# Side chains at the interface of a minibinder and an MGMT family protein

The target is an MGMT family protein from a Thermoproteota archaeon.

Target sequence: MYVKLARHPREKFWSALLLISAIPRGRVTTYGELARALGTSPRAAGNYASRNPFPLIVPCHRVIRSDMRIGGYSYGPIVKASILMAEGIHVEFDTGKVDPSKVVRAEDLMRLRRVLGVVGYE

Starting minibinder sequence: MDFFILLILFGSPENVIRAYEENIETLRDIIEKYEKKGLKNSKTYKILKEPYEEVKENYKEFKEYIKEEQ

The two are predicted to dock like this:
Amino acid sequence: MYVKLARHPREKFWSALLLISAIPRGRVTTYGELARALGTSPRAAGNYASRNPFPLIVPCHRVIRSDMRIGGYSYGPIVKASILMAEGIHVEFDTGKVDPSKVVRAEDLMRLRRVLGVVGYE
Amino acid sequence: MDFFILLILFGSPENVIRAYEENIETLRDIIEKYEKKGLKNSKTYKILKEPYEEVKENYKEFKEYIKEEQ
């Protein structure tokens, strides 16, 4: 399972995309939780997410700041908010914050990734 | 588009199909909402219109891809 160990920056980038792909529609994670799963800093995790070559299909819009603000996005923060709201996640207009109950923690994200990565191709 | 990488990231063709279908539904909901409200000049509408058409085309192409891999 590829998500288990990533010691080199190149491997952590792919591990980041693997974890991001597992975030369910209607849920989010944070750069802090992603970083914890990867064994890196939130800034590095944000860098990996921003370099996602498959926006939309690999859902980096579902990664938000640890303070619950939605943060930046390749299409801009208003587009990010619109997508999240269409996915059933309310975003407060004044603060740009999301309900913390929508956050998938690192441990649950890794569990979801294992389920996703095993089914159907061996 | 590198469909092999998507297969690795999502773990199965069925998961990739589901991801595309969810994307299309999401973008359709946004686009139609903005059109109904007369917001075709909005930044969100202008930014998303082309990606919406691209996701639909990529979905069609992905389905062709997995048929050839069988």

Every structure and every verdict on binding here is a computed prediction, not a measurement.

## Helix 1 and the loop that follows

The first design carries I8D, replacing a helix 1 isoleucine that lightly touches the target's Leu18 and Arg113. It ranks worse than the start. Asp8 keeps only the faint contact with Leu18, and a charged carboxylate is probably a poor neighbor for that nonpolar side chain.

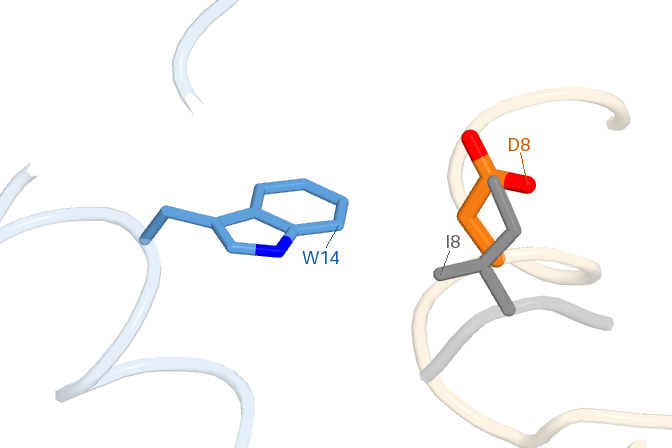
I8D beside target Trp14, with the old side chain gray, the new one orange and the target's residues blue. Only one of the repeated predictions is pictured each time, with dashes for its possible hydrogen bonds; the description keeps to bonds found in a majority of the models.

S12M changes a loop serine that grazes target Val119. Predicted affinity falls. Met12 finds no lasting partner, and although contacts form elsewhere, binder Leu9 loses its backbone hydrogen bond to target Arg113. A small residue may help this loop position the end of helix 1.

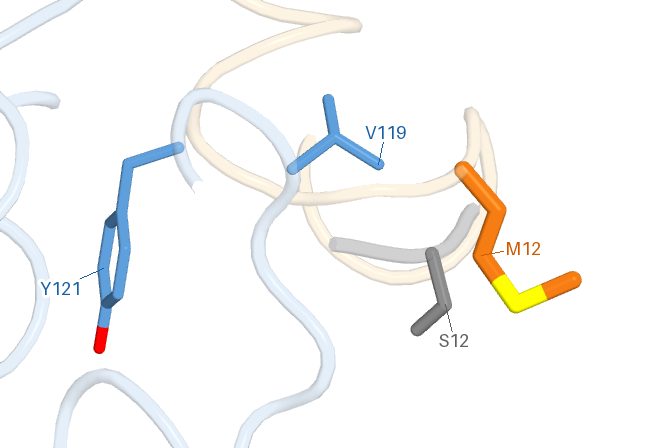
S12M with target Val119 and Tyr121.

In F10M+V16W+E25Q, the original Phe10 rests against the target's Ser21, Ile57 and Val58, while Val16 and Glu25 only skim target Ile57 and Arg25, respectively. The design ranks far worse. The binder shifts, Trp16 takes over Ile57 and Val58, Met10 makes only faint contacts and Gln25 has none that persist. The bulky tryptophan may displace helix 1, but the mutations are not tested separately.

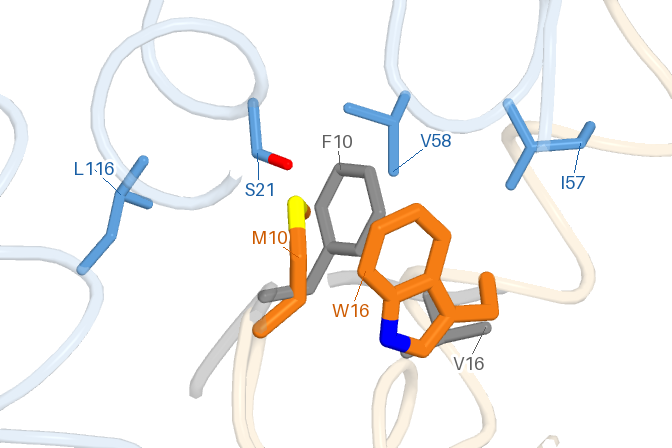
F10M and V16W with target Ser21, Ile57, Val58 and Leu116.

L9K+A19S+E25I replaces Leu9, which lies against target Leu17, Leu18 and Phe54 and makes the backbone bond to Arg113. It also changes Ala19, on target Ile57, and Glu25, at the edge of target Arg25. Predicted affinity falls sharply. The binder cannot be placed reliably, so there are no new contacts to read. A charge in a hydrophobic patch is a plausible cause, though the other mutations may contribute.

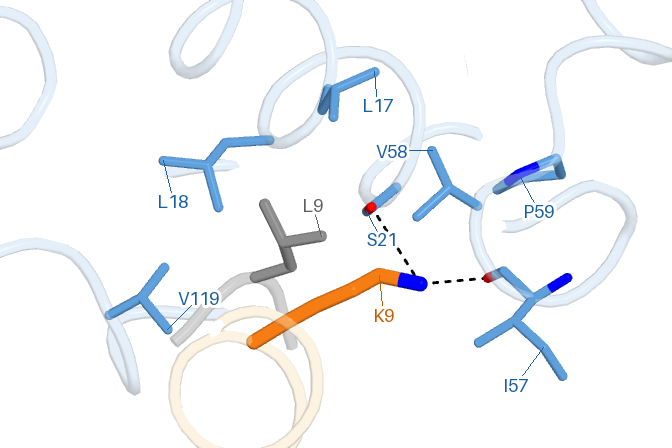
L9K with target residues including Leu17, Leu18, Ser21 and Ile57.

## Along helices 2 and 3

I30V shortens a helix 2 side chain that spans target Ser82, Ile83 and Ala86. The ranking hardly moves. Val30 reaches only Ser82, which suggests that the other contacts contribute little on their own.

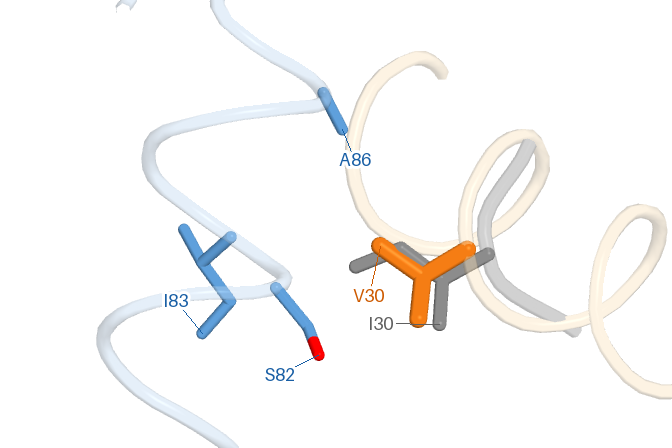
I30V with target Ser82, Ile83 and Ala86.

E14V alters a helix 2 glutamate with no regular partner on the target. Predicted affinity holds level, and the start remains the best design so far. Valine finds no partner either, so this position probably matters little to the interface.

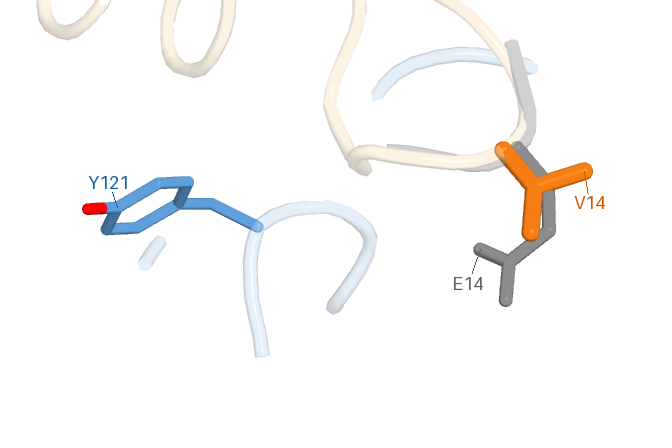
E14V with target Tyr121.

P51M replaces a helix 3 proline that sits against target Tyr75. Predicted affinity rises, making this the best design so far, and the following designs carry Met51. The methionine keeps Tyr75 and also reaches target Val79. Elsewhere, binder Asn23, Leu27 and Thr44 gain contacts with target Ile57, Leu56 and Ile78, respectively, while binder Leu6, Leu9 and Ala19 lose some packing. The longer nonpolar side chain likely covers this patch better, and removing a proline may also steady the helix.

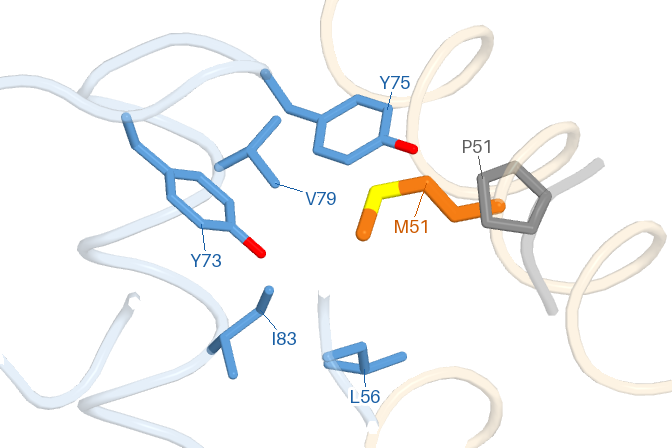
P51M with target Leu56, Tyr73, Tyr75, Val79 and Ile83.

## Around the target's Phe54 and the rim of the interface

L6Y+I8P+I30V changes Leu6, on target Phe54, Ile8, just within reach of target Leu18, and Ile30, on target Ser82, Ile83 and Ala86. This design ranks worse than P51M alone. Tyr6 adds target Ile57, Pro8 makes only glancing contacts and Val30 again keeps just Ser82. Since I30V alone is neutral in the starting design, suspicion falls on helix 1, where proline could disrupt backbone hydrogen bonding.

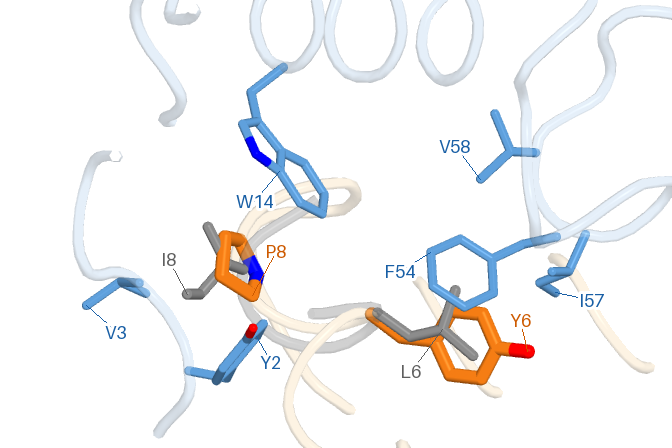
L6Y and I8P with target Tyr2, Val3, Trp14, Phe54, Ile57 and Val58.

E22Q removes the charge from a helix 2 residue that brushes target Arg25. Predicted affinity is essentially unchanged. Gln22 meets the arginine just as lightly, so attraction between these opposite charges seems to add little.

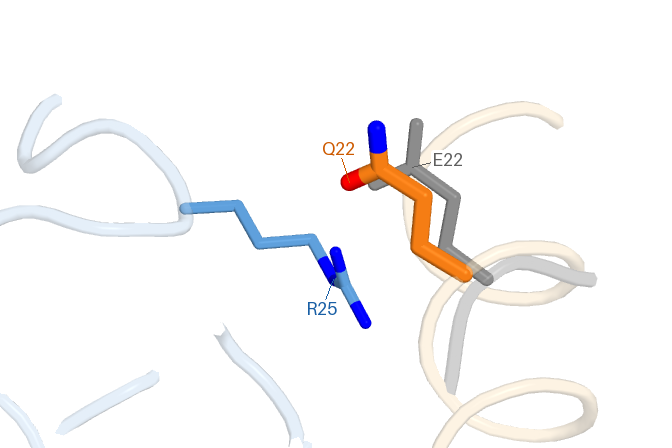
E22Q with target Arg25.

L9H+F10Y+N15L alters Leu9, on target Leu17 and Leu18, Phe10, on target Ser21 and Ile57, and the unengaged Asn15. It ranks level with the best design so far. In a shifted pose, His9 and Tyr10 hydrogen-bond to the target backbone at Ser21 and Ile57, respectively, and His9 also makes a backbone bond to target Arg114. Leu15 stays free. The new polar contacts may offset the lost leucine packing.

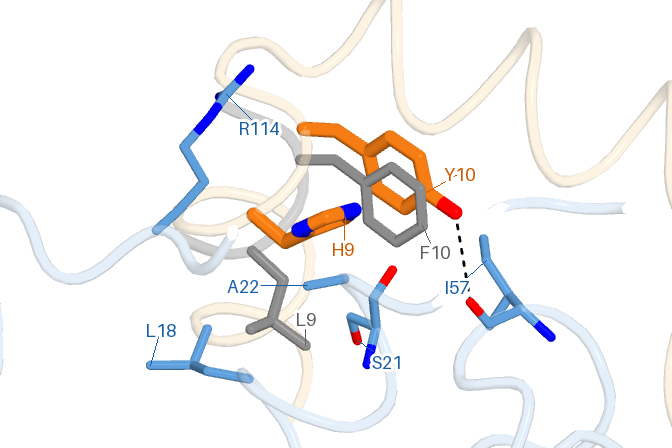
L9H and F10Y with target Leu18, Ser21, Ile57 and Arg114, the old binder overlaid on the new pose.

In N15E+A19M+E54P, the original Asn15 has no partner, while Ala19 and Glu54 lie at the fringes of target Ile57 and Tyr75. No appreciable change in predicted affinity follows. Glu15 grazes target Leu116, Met19 settles on Ile57 and Pro54 loses touch with the target. Added packing might be balanced by the cost of a proline in helix 3.

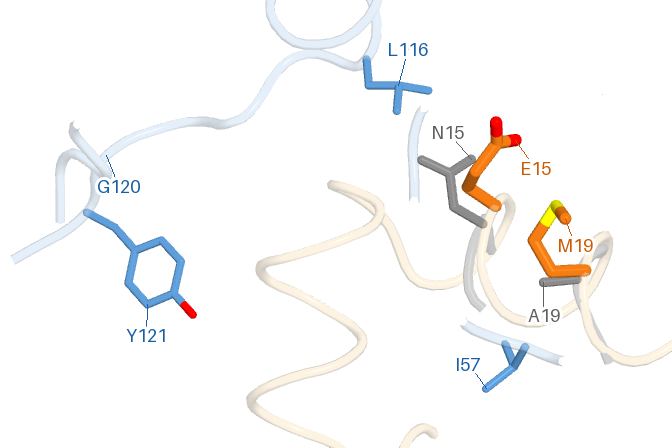
A19M and N15E with target Ile57, Leu116, Gly120 and Tyr121.

I5M exchanges the helix 1 isoleucine that lies against target Trp14 and Phe54. The design ranks about the same. Met5 keeps both aromatic partners and adds target Pro53, so the site appears to accept different nonpolar shapes without rewarding extra reach.

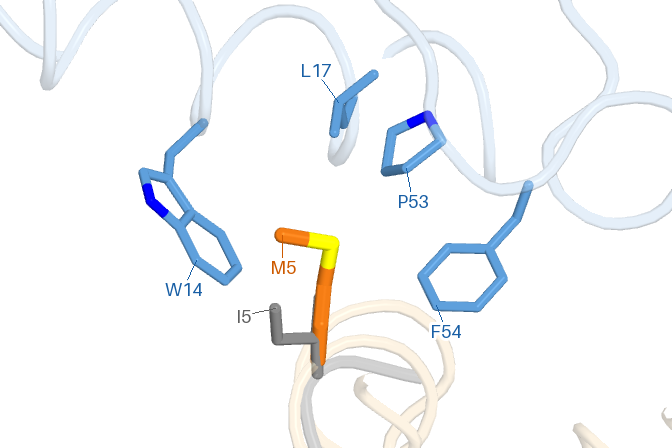
I5M with target Trp14, Leu17, Pro53 and Phe54.

I5V+L6F+V55I changes that same isoleucine, along with Leu6, on target Phe54, and Val55 in helix 3, which skims target Leu56. Predicted affinity stays where it is. Val5 retains target Trp14 and Phe54, Phe6 adds target Ile57, and Ile55 meets Leu56 more fully. These conservative swaps probably preserve a hydrophobic face that is already adequate.

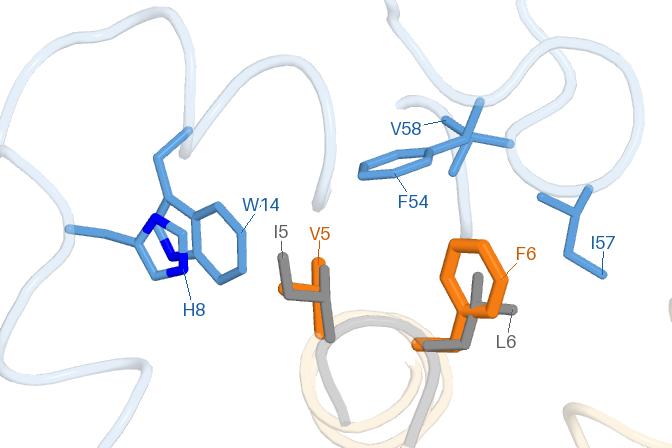
I5V and L6F with target His8, Trp14, Phe54, Ile57 and Val58.

R18E+K40E+E50S reverses two charges and removes another, all at positions without a persistent target contact. The ranking is unmoved. None of the new side chains engages the target, which likely explains the tolerance, despite some rearranged contacts along helix 1.

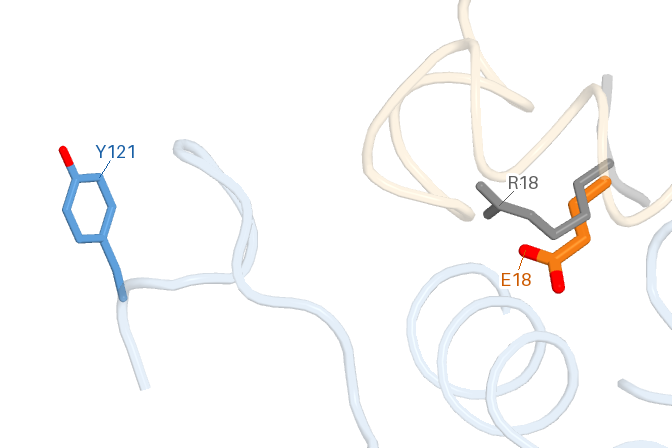
R18E with target Tyr121.

## Around the target's Leu56, Ile57 and Ile83

A19W+T26W+M51L replaces Ala19, in light contact with target Ile57, Thr26, hydrogen-bonded to target Arg25, and Met51, on target Tyr75 and Val79. Predicted affinity falls steeply. The binder moves: Trp19 bonds to the backbone of Ile57, and Trp26 spreads over target Arg25, Leu56, Ile83, Ala86 and Glu87 without the threonine's hydrogen bond. Leu51 trades Val79 for target Pro55, and binder Ile30 leaves target Ser82 and Ile83. Two large rings may wedge helix 2 out of place, though M51L could share the blame.

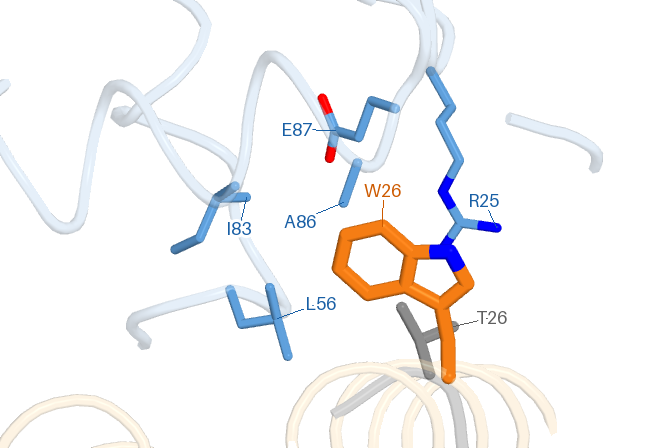
T26W with target Arg25, Leu56, Ile83, Ala86 and Glu87, the old binder overlaid on the new pose.

In D2M+Y20I+N23F, the original Asp2 grazes target Phe54 and Tyr20 rests on target Ile57. Asn23 touches target Leu56 and Ile57 and hydrogen-bonds to the backbone of Leu56. The result is roughly a tie with the best design so far. Met2 and Ile20 keep the old partners, while Phe23 lies against target Leu56, His61 and Ile83. Its packing may compensate for the lost hydrogen bond.

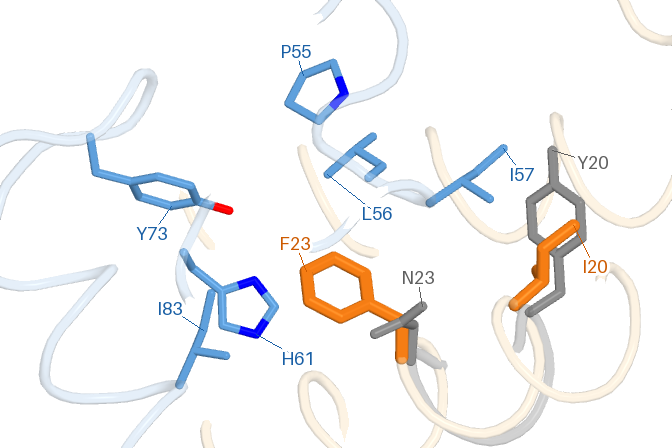
N23F and Y20I with target residues including Leu56, Ile57, His61 and Ile83.

V55I, now alone, enlarges the valine at the edge of target Leu56. Predicted affinity shows no real change. Ile55 contacts target Leu56 and Ile57, and binder Met51 also reaches Leu56. The contacts do not explain why this brings no gain.

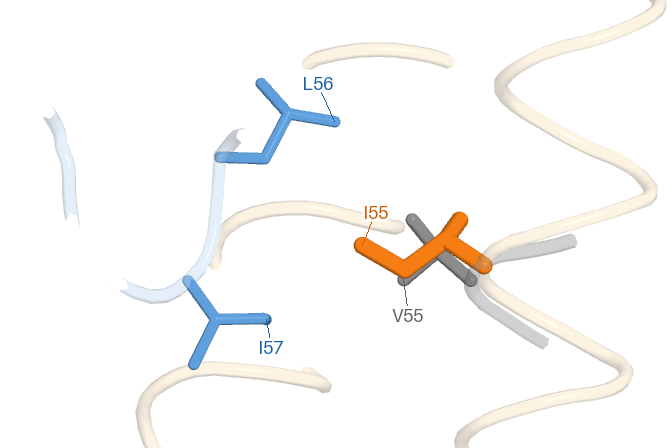
V55I with target Leu56 and Ile57.

L6F+A19F+L48F puts phenylalanine in place of Leu6, on target Phe54, and of Ala19 and Leu48, which only brush target Ile57 and Val79. The design ranks neither better nor worse. On the target, Phe6 adds Ile57, Phe19 finds Leu116 and Phe48 covers Val79, Ser82 and Ile83. Binder Ile30 and Thr44 lose contacts, however, so the rings may simply redistribute the packing.

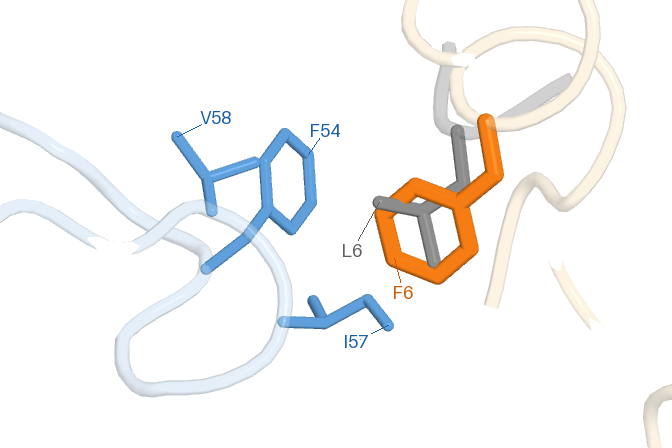
L6F with target Phe54, Ile57 and Val58.

F10H+Y20F+N23D changes three residues that meet target Ile57. Phe10 also touches target Ser21, and Asn23 both touches target Leu56 and bonds to its backbone. Predicted affinity rises above that of P51M alone, and all three mutations are kept. His10 hydrogen-bonds to the backbone of Ile57, Phe20 stays against that residue, and binder Leu6 and Glu22 regain their packing with target Ile57 and Arg25. Asp23 keeps touching Leu56 but loses the hydrogen bond and sits near the like charge of target Glu87. The histidine's bond may outweigh these costs, but no design isolates it.

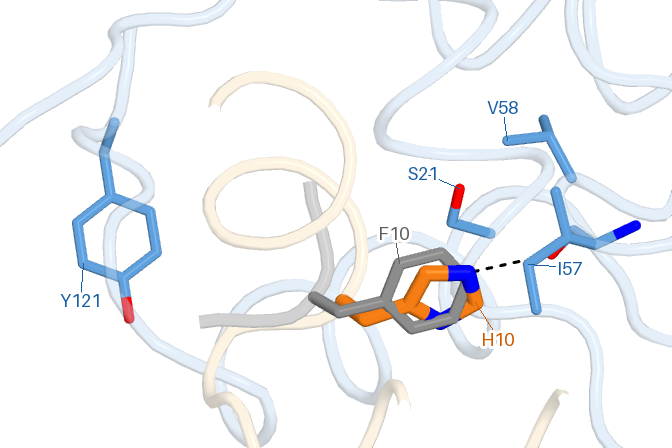
F10H with target Ser21, Ile57, Val58 and Tyr121.

## The whole interface

The best design overall is F10H+Y20F+N23D+P51M. It ranks better than the start, and its interface is predicted with confidence.

Final sequence: MDFFILLILHGSPENVIRAFEEDIETLRDIIEKYEKKGLKNSKTYKILKEMYEEVKENYKEFKEYIKEEQ

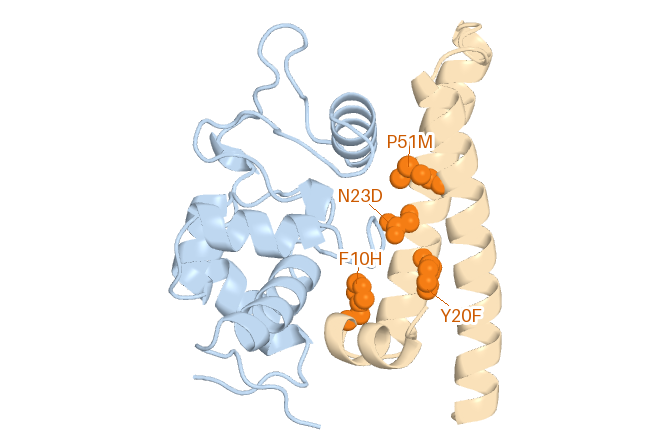
The final complex, with the target pale blue, the binder pale orange and the side chains that differ from the start as orange spheres.

The predictions favor a largely nonpolar face built from all three binder helices. In helix 1, hydrophobic residues at positions 5, 6 and 9 cover target Trp14, Leu17, Leu18 and Phe54, with some freedom of size at 5 and 6. Position 10 appears to suit a ring that can hydrogen-bond to the backbone of target Ile57, although histidine and tyrosine are seen only alongside other mutations.

In helix 2, nonpolar residues at 20, 27 and 30 meet target Ile57, Leu56 and the surface around Ile83. The small, polar Thr26 bonds to target Arg25, and position 23 accepts varied chemistry. In helix 3, Thr44 meets target Ile78, while Ile47 and Met51 cover target Tyr75 and Val79. P51M is the only mutation shown to raise predicted affinity by itself.

The predictions disfavor aspartate at binder position 8 and methionine at 12. With less certainty, since they come in combinations, they also disfavor proline at 8, lysine at 9, methionine at 10 and tryptophans along helix 2. Extra contacts alone often leave predicted affinity unchanged, so added bulk is most promising where it reaches nonpolar target surface without displacing the binder.